Nanobody design against the MRH domain of Eremothecium gossypii mannose 6-phosphate receptor-like protein 1

Target MRH domain: PFCAVRNRSTGSYIDLSPLASNVSGTPPNWLVRGWQYGANFTLGVCTSPLGDGPAAYYSDTGRRVSIGRVATTPRYTGKKLTLTYEGGDLCPNRVDRKSSLLYFVCDRDIHTIAQVSLLGVLHNCSYLFEVRSVHACAA

Starting nanobody (VHH): EVQLVESGGGLVQPGGSLTLSCAASGFISDVLIEAWYRQAPGKKRELVAGILLDPIKSYMDSVKGRFTISRDNAKNSVYLQMNSLRAEDTAVYYCATTFRAGGRIYDVWGQGTLVTVSS

Backbone model:
């Protein structure tokens, strides 16, 4: 999947592909603590952690629950760089499907490829994560 | 410092409509989550509707199709359009905003606006 975007207002090119893939065939993934929401989450950036299937998920009593699949490329909404996952498992209302939004923030001070945290969850249906990385910074 | 002020509450008959407004009294540069909650006497506060960043919206089951949350960036305001109101929608409605400032995450709440749905 294409994992880069140009900020049309600044002209900067942001390439998130170092977070999306590796040459060894095992995509990077992140375990994100969410105990206040009753789950820990696993997600990838622009890719599925297991090579196929959900791009983000958690386990509920041994069953994987999808909170979205790769749906869009990275994009800017105003000044915010985001990526949306859609088409997850059914929400509690049994009509809507779970989705996730990844919000990318430039951070030159972290010592890993990226740091991912959960910022909030609405109605156990919509999930917001923050992804801090040097790769979210303009060159 | 940021303060949120709700307006638009009042008394309305079943089947009627109201628009709630939530205006921020200060500048918020990095809004993450915007939400409306409600609390009826003797009941737990519940999340009615929310926005994650800009385009993702979520609604509790009992209001879906009747309520619409929206944001007007030019006015720095969040709205809750409430249609087809029912007696069970009677509650104090609170807006809440989660934002980042100075590297920290803040949650700010309004003081609430009362909605009464009664014949």
């Amino acid at each position: 999947p294409f994992c880069a975007v140009r900020n049309r207002s600044t002209g900067s090119y942001i390439d998130l592909s170092p977070l999306a893939s590796n040459v060894s065939g095992t995509p990077p993934n992140w375990l994100v603590r969410g105990w206040q929401y009753g789950a820990n989450f696993t997600l990838g950036v622009c890719t599925s952690p297991l090579g196929d299937g959900p791009a983000a998920y958690y386990s509920d009593t041994g069953r994987r629950v999808s909170i979205g699949r790769v749906a869009t490329t990275p994009r800017y909404t105003g000044k915010k760089l985001t990526l949306t996952y859609e088409g997850g498992d059914l929400c509690p209302n049994r009509v809507d499907r779970k989705s996730s939004l990844l919000y990318f923030v430039c951070d030159r001070d972290i010592h890993t490829i990226a740091q991912v945290s959960l910022l909030g969850v609405l109605h156990n249906c919509s999930y917001l994560f923050e992804v801090r990385s040097v790769h979210a910074c303009a060159a | 410092e940021v303060q949120l002020v709700e307006s638009g509450g009042g008394l309305v008959q079943p089947g009627g409509s109201l628009t709630l407004s939530c205006a921020a009294s200060g500048f918020i540069s990095d809004v993450l989550i915007e939400a409306w909650y409600r609390q009826a006497p003797g009941k737990k506060r519940e999340l009615v509707a929310g926005i994650l960043l800009d385009p993702i919206k979520s609604y509790m089951d009992s209001v879906k199709g009747r309520f619409t949350i929206s944001r007007d960036n030019a006015k720095n305001s969040v709205y809750l359009q409430m249609n087809s109101l029912r007696a069970e929608d009677t509650a104090v409605y609170y807006c809440a905003t989660t934002f980042r400032a100075g590297g920290r995450i803040y949650d700010v709440w309004g003081q609430g606006t009362l909605v009464t749905v009664s014949s």

The site lay mostly on the target's strands, where Leu101, Tyr103, Leu119, Leu122 and Leu128 formed a hydrophobic patch. Target Lys80 and Glu130 supplied charges, and loops contributed Asn93, Asp96 and His123. The starting binder covered the patch with CDR1 and CDR2, reached the loops with its framework, and met Glu130 with CDR3.

All structures and binding outcomes here were predicted by computer, and none was measured. Each variant was built on the best design so far, called the baseline, and compared with it. All mutations were in the binder. Numbering is sequential along each chain and follows no antibody scheme.

1. Asp30Leu and Leu52Met were tried together. Asp30 in CDR1 had a salt bridge to target Lys80 and a hydrogen bond to Tyr103, while Leu52 in CDR2 rested on target Leu122, Ser126 and Leu128. The pair was predicted to make a looser binder than the starting design and was dropped. Met52 also reached target Val121 and Tyr127, but Leu30 merely lay against its old partners. Losing the polar bonds may have outweighed the extra packing.

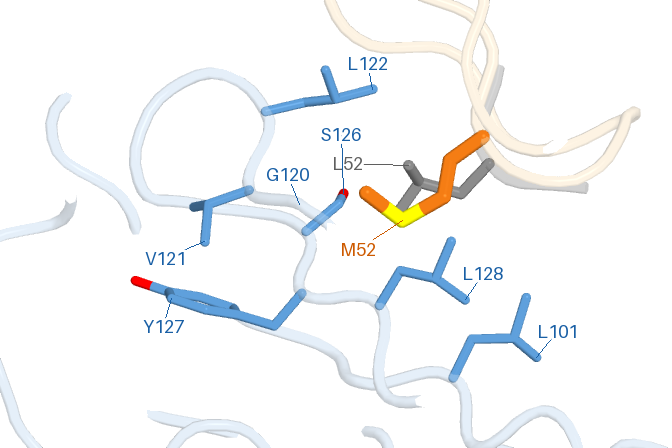
Leu52Met near target Leu122, Tyr127 and Leu128, with the old side chain gray, the new one orange and target residues blue. Throughout, dashed lines are the polar contacts of just the one model drawn; the description keeps to bonds found in a majority of the models.

2. Asp30Met replaced the same aspartate, and Leu32Trp enlarged a CDR1 residue lying against target Tyr103 and Leu119. Predicted affinity came out behind the baseline. Met30 made no polar bonds, Trp32 traded target Tyr103 for Leu128, and binder Ile33 lost its contact with that leucine. Either the missing charge or crowding by the indole could have been responsible.

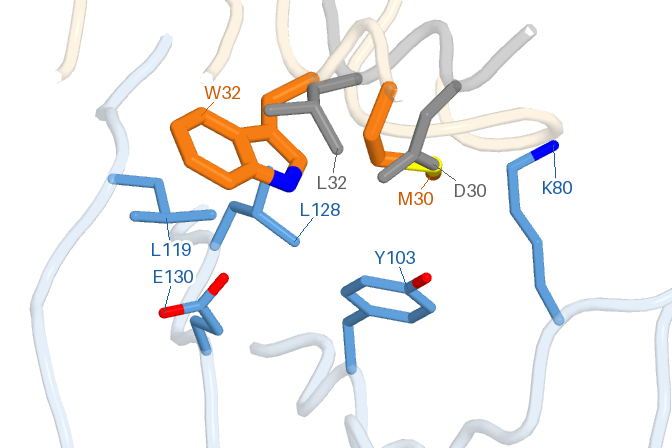
Leu32Trp and Asp30Met with target Lys80, Tyr103, Leu119 and Leu128.

3. Ile28Leu changed a CDR1 residue with no lasting target contact, and Ile56Met a CDR2 residue that touched target Leu101. This form gripped the target more tightly in the model and became the baseline. Leu28 stayed out of the interface, while Met56 kept target Leu101 and added Ser126. The longer, flexible methionine was the likelier contributor, although neither mutation was tested alone.

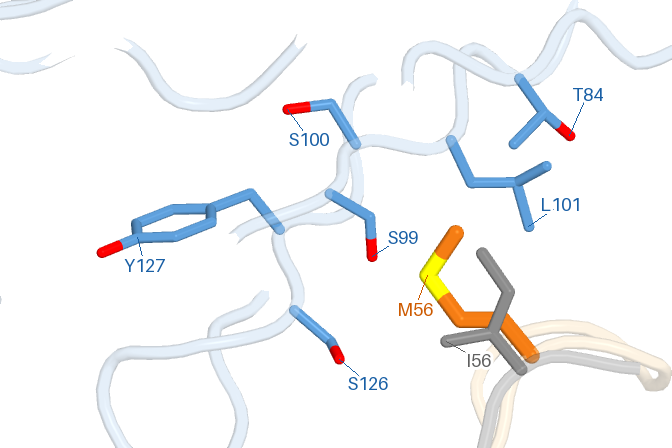
Ile56Met with target Ser99, Leu101 and Ser126.

4. Leu32Phe came with Asp54Gly in CDR2 and Phe99Tyr in CDR3. Leu32 had met target Tyr103 and Leu119, Asp54 had grazed target Thr77, and Phe99 had no regular partner. The set seemed binding-neutral in the prediction and was not kept. Phe32 added target Leu128 just as binder Leu53 lost it, suggesting that packing had only been redistributed.

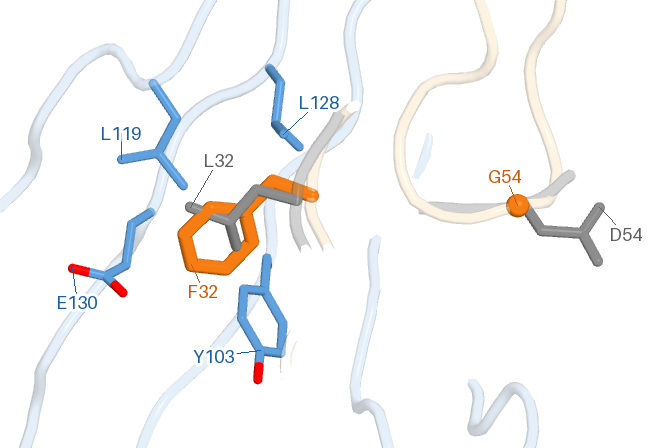
Leu32Phe and Asp54Gly with target Tyr103, Leu119 and Leu128.

5. Asp30Trp, Pro55Thr and Ser58Thr were combined. Asp30 had bonded to target Lys80 and Tyr103. In CDR2, Pro55 had sat on target Thr77, and Ser58 had touched target Leu122 and hydrogen-bonded to His123. The prediction was a looser binder. The pose shifted, and although Thr55 reached target Lys80, Trp30 found no stable partner and Thr58 lacked the hydrogen bond. Lost polar anchors plausibly explained the decline.

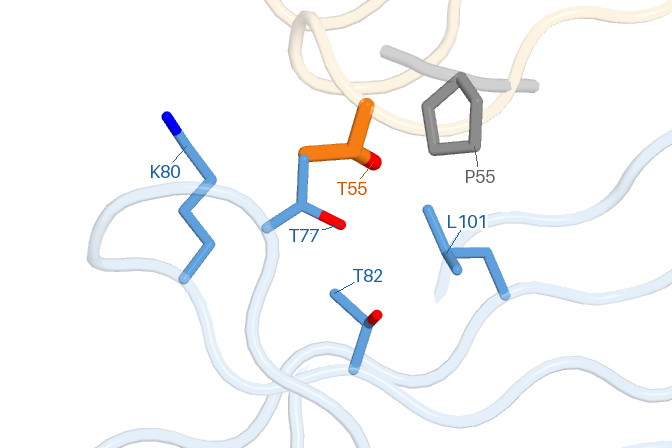
Pro55Thr with target Thr77, Lys80 and Leu101.

6. Leu52Ala shortened a side chain that now covered target Leu122, Ser126, Tyr127 and Leu128, and Asp54Gly removed one that skimmed target Thr77. Computed affinity fell behind the baseline. Ala52 retained only target Leu128. Since Asp54Gly had been tolerated in variant 4, the smaller hydrophobic surface at position 52 was the more probable cause.

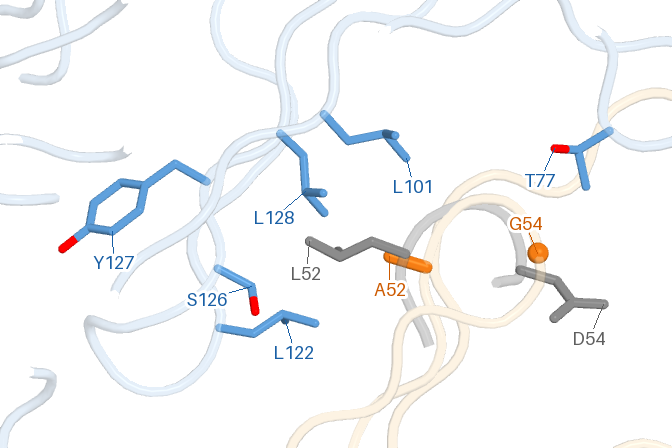
Leu52Ala and Asp54Gly with target Thr77, Leu122 and Leu128.

7. Ser58Asn altered the serine bonded to target His123, and Arg100Trp replaced the CDR3 arginine that formed a salt bridge with target Glu130. This form was predicted to grip far less tightly. It could not be placed reliably on the target, so its contacts were unknown. Tryptophan could not have kept the salt bridge, and asparagine may have fitted poorly, but their effects could not be separated.

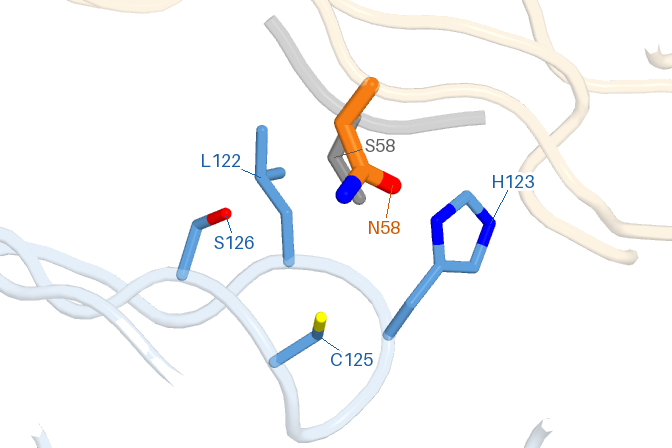
Ser58Asn with target Leu122, His123 and Ser126.

8. Glu34Asp in CDR1 and Arg104Lys in CDR3 preserved the charges of residues with no persistent target contact. The pair seemed to help predicted binding and was carried into the baseline. Neither new side chain engaged the target, so the contacts did not explain the gain.

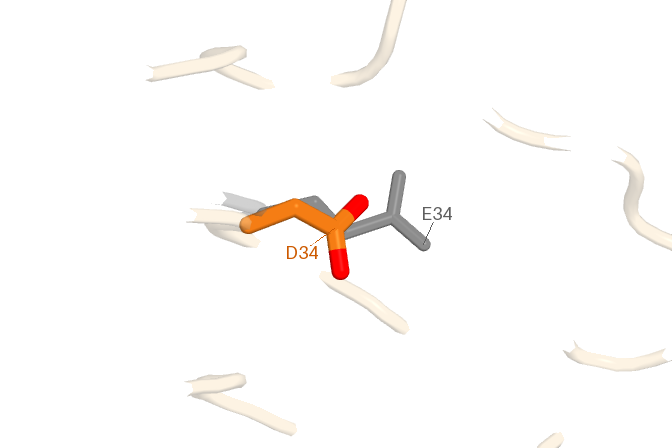
Glu34Asp, with no target residue near enough to be drawn.

9. Ala101Arg and Asp107Thr made CDR3 more positive at positions outside the interface. The modelled binder was neither tighter nor looser, and the baseline stood. Both new residues stayed clear of the target. Elsewhere, binder Asp61 gained a hydrogen bond to target Asn93, while binder Asp30 lost its salt bridge and Met56 left target Ser126, changes that may have offset each other.

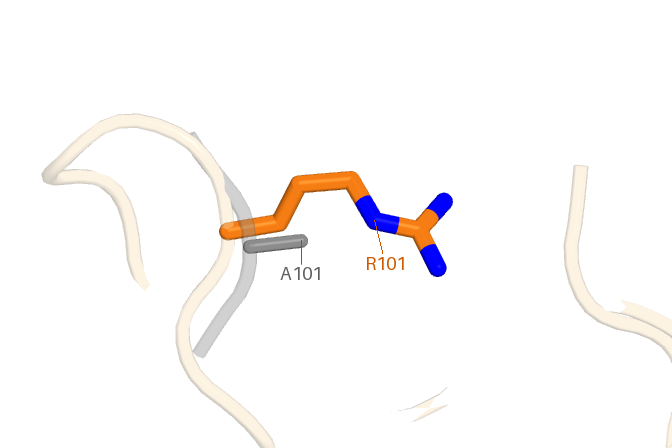
Ala101Arg, with no target residue within drawing range.

10. Gly50Leu and Leu53Gln both lay in CDR2. Gly50 had brushed target Leu122, and Leu53 had nestled among target Lys80, Leu101, Tyr103 and Leu128. Predicted affinity came out far behind the baseline, and no dependable binding geometry emerged. A polar amide may have suited the hydrophobic patch badly, or leucine may have found no room at position 50.

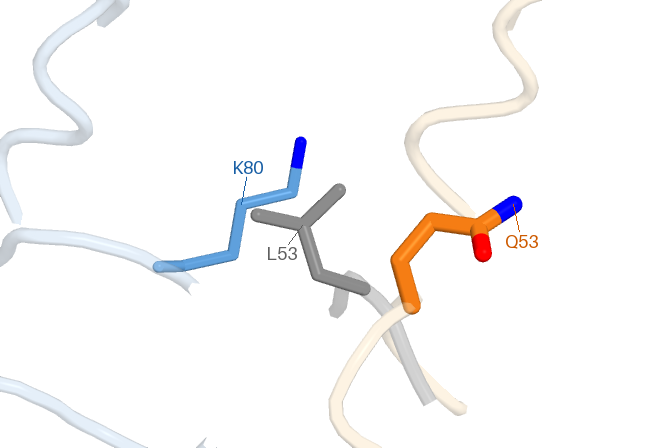
Leu53Gln with target Lys80, the old binder superimposed on the new pose.

11. Ile33Leu in CDR1 was paired with Tyr59Ser in CDR2. Ile33 had only light contact with target Leu119, Gly120, Leu122 and Leu128, as did Tyr59 with target His123. This form gripped far less tightly in the model. Leu33 settled on target Leu122, and Ser59 still grazed target His123. The contacts did not account for so large a loss, though the tyrosine might have supported the binder's own structure.

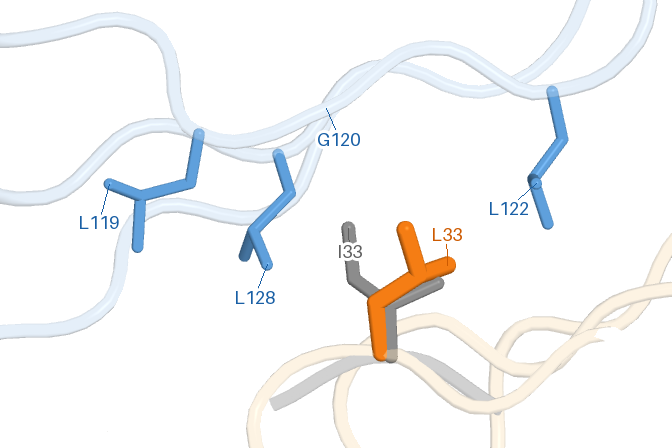
Ile33Leu with target Leu119, Gly120, Leu122 and Leu128.

12. Leu52Asn and Leu53Ile changed the adjacent leucines that together covered much of the target patch, including Leu101, Tyr103, Leu122 and Leu128. The pair seemed to hurt predicted binding. Ile53 kept the same partners, but Asn52 only skimmed target Leu101, and binder Met56 lost its packing. New polar bonds from binder Asp54 to target Arg75 and Thr84 apparently could not replace the hydrophobic cover.

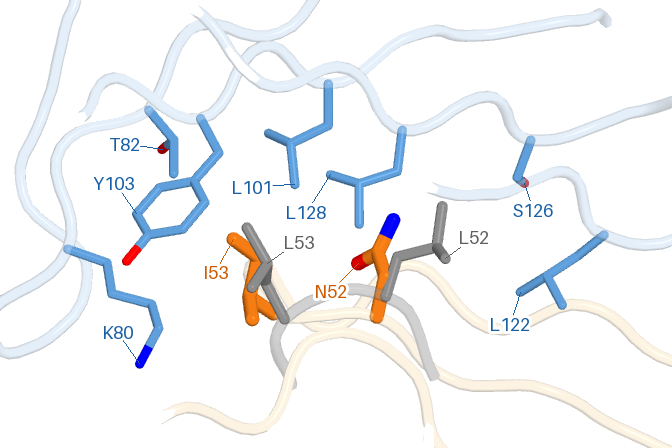
Leu53Ile and Leu52Asn with target Leu101, Tyr103, Leu122 and Leu128.

13. Met56Gln replaced the methionine on target Leu101 and Ser126, and Tyr59Leu the tyrosine at the fringe of target His123. The mutations were predicted to loosen binding. Gln56 kept only target Leu101, Leu59 remained marginal, and binder Met60 lost its backbone hydrogen bond to target His123. Greater polarity at 56 or a disturbed backbone near 59 could each have contributed.

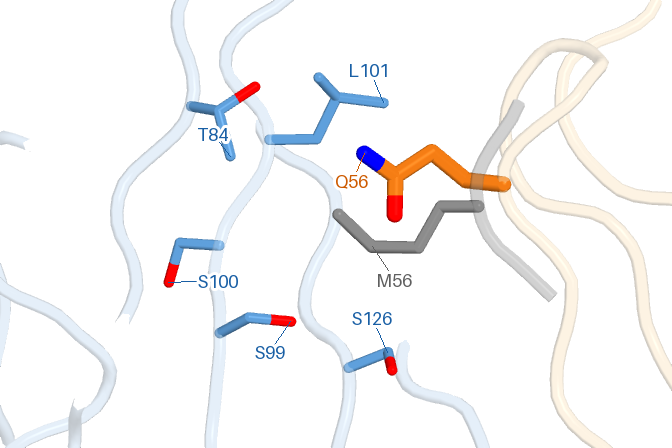
Met56Gln with target Ser99, Leu101 and Ser126.

14. Pro55Ile, Ala101Glu and Asp107Thr changed the proline resting on target Thr77 and two CDR3 residues without target partners. Computed affinity came out ahead, and all three entered the baseline. Ile55 kept target Thr77 and added Leu101, binder Met56 reached target Ser99, and the CDR3 pair stayed unengaged. Broader CDR2 packing was a plausible reason, although no variant isolated Pro55Ile.

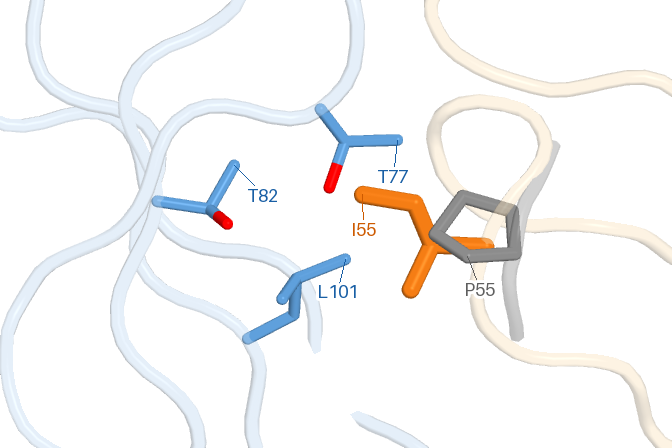
Pro55Ile with target Thr77, Thr82 and Leu101.

15. Ile51Trp and Leu52Phe put aromatic rings into CDR2. Ile51 had just reached target Leu122, while Leu52 had covered target Leu122 and Ser126 through Leu128. This form was predicted to grip about as tightly as the baseline and was not adopted. Phe52 spread onto target Gly120 and Val121, but binder Asp30 lost its salt bridge and Leu32 left target Leu119, possibly cancelling any benefit.

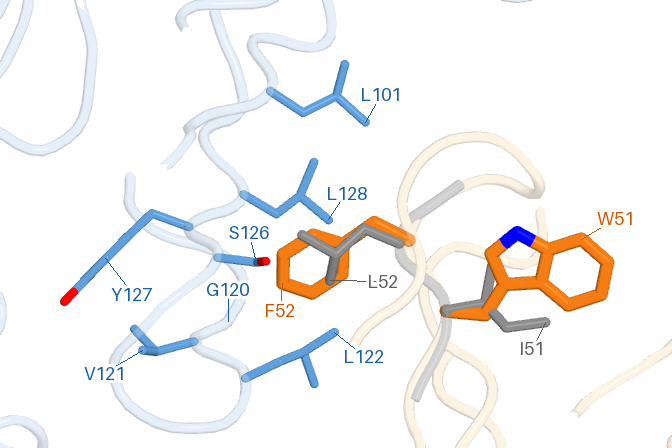
Leu52Phe and Ile51Trp with target Gly120, Val121, Leu122 and Leu128.

16. Ile33His and Ile51Tyr replaced isoleucines that, respectively, leaned on target Leu128 and brushed Leu122. The pair seemed to hurt binding in the model. His33 exchanged its packing for a hydrogen bond to the backbone of target Leu119, Tyr51 stayed peripheral, and the salt bridge from binder Asp30 disappeared. An aromatic residue at 51 had been tolerated in variant 15, which pointed tentatively to the polar histidine.

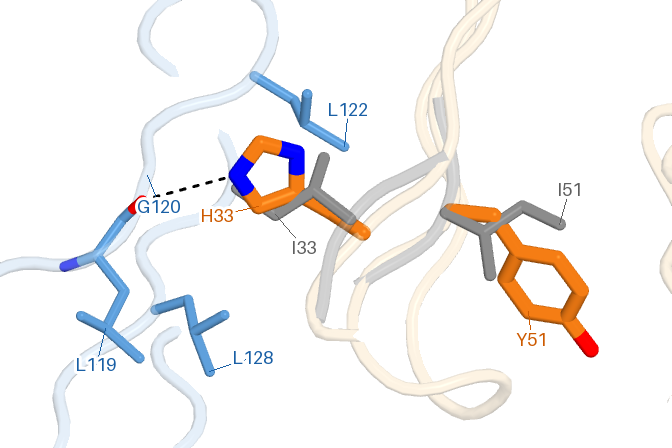
Ile33His and Ile51Tyr with target Leu119, Leu122 and Leu128.

17. Ser29Thr, Asp54Gly and Lys104Glu altered one residue in each CDR, none in regular contact with the target. Predicted binding was neither tighter nor looser, so the baseline remained. The new residues found no partners either, consistent with tolerant positions. Binder Met60 lost its hold on target His123 without evident cost.

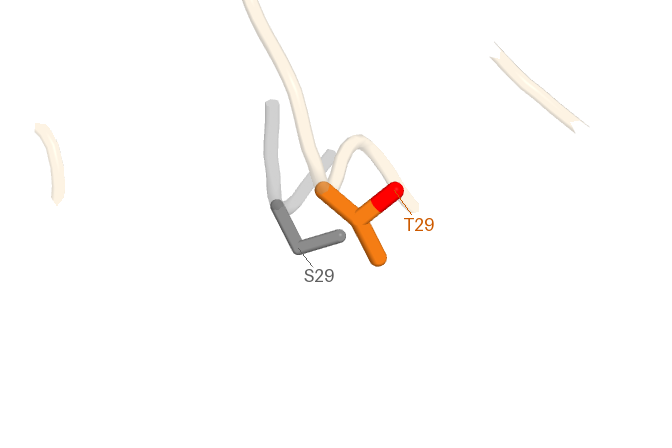
Ser29Thr, with no target residue close enough to show.

18. Ser29Glu and Phe99Tyr, at positions away from the target, accompanied Leu52Phe at the leucine covering target Leu122 and Ser126 through Leu128. Predicted affinity came out even with the baseline, which was retained. Phe52 again added target Gly120 and Val121, while binder Asp61 bonded to target Asn93 but approached the like-charged Asp96. The larger ring appeared to fit without offering a clear advantage.

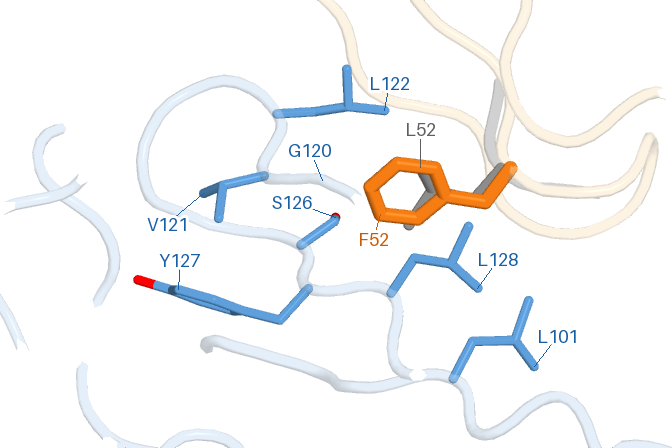
Leu52Phe with target Gly120, Val121, Leu122 and Leu128.

The best design was variant 14, which carried Ile28Leu, Glu34Asp, Pro55Ile, Ile56Met, Ala101Glu, Arg104Lys and Asp107Thr. It was predicted to bind far better than the starting nanobody, with a confidently modelled interface.

Final nanobody: EVQLVESGGGLVQPGGSLTLSCAASGFLSDVLIDAWYRQAPGKKRELVAGILLDIMKSYMDSVKGRFTISRDNAKNSVYLQMNSLRAEDTAVYYCATTFREGGKIYTVWGQGTLVTVSS

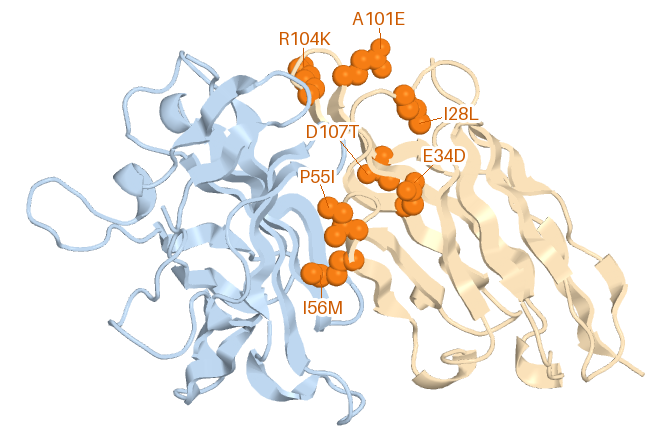
The final complex, with the target pale blue, the binder pale orange and side chains that differ from the start as orange spheres.

Overall, the predictions favored hydrophobic cover of the target's strands by binder Leu32, Ile33, Leu52 and Leu53, extended toward target Leu101 by Ile55 and Met56. Phenylalanine was tolerated at 32 and 52 without a gain. Around this core, the favored design paired binder Asp30 with target Lys80 and Tyr103, binder Arg100 with target Glu130, and binder Lys64 with target Asp96. Target His123 was held by binder Ser58 and the backbones of framework Leu47 and Met60.

Because mutations always came in groups, the case against any single one remained an inference. With that limit, the predictions favored keeping aspartate at binder position 30, although its salt bridge sometimes lapsed without net cost, along with glycine at 50, isoleucine at 33, serine at 58, tyrosine at 59 and arginine at 100. They argued against tryptophan at 32, a very small side chain at 52, and polar side chains at 33, 52, 53 or 56, where the binder met the target's leucines.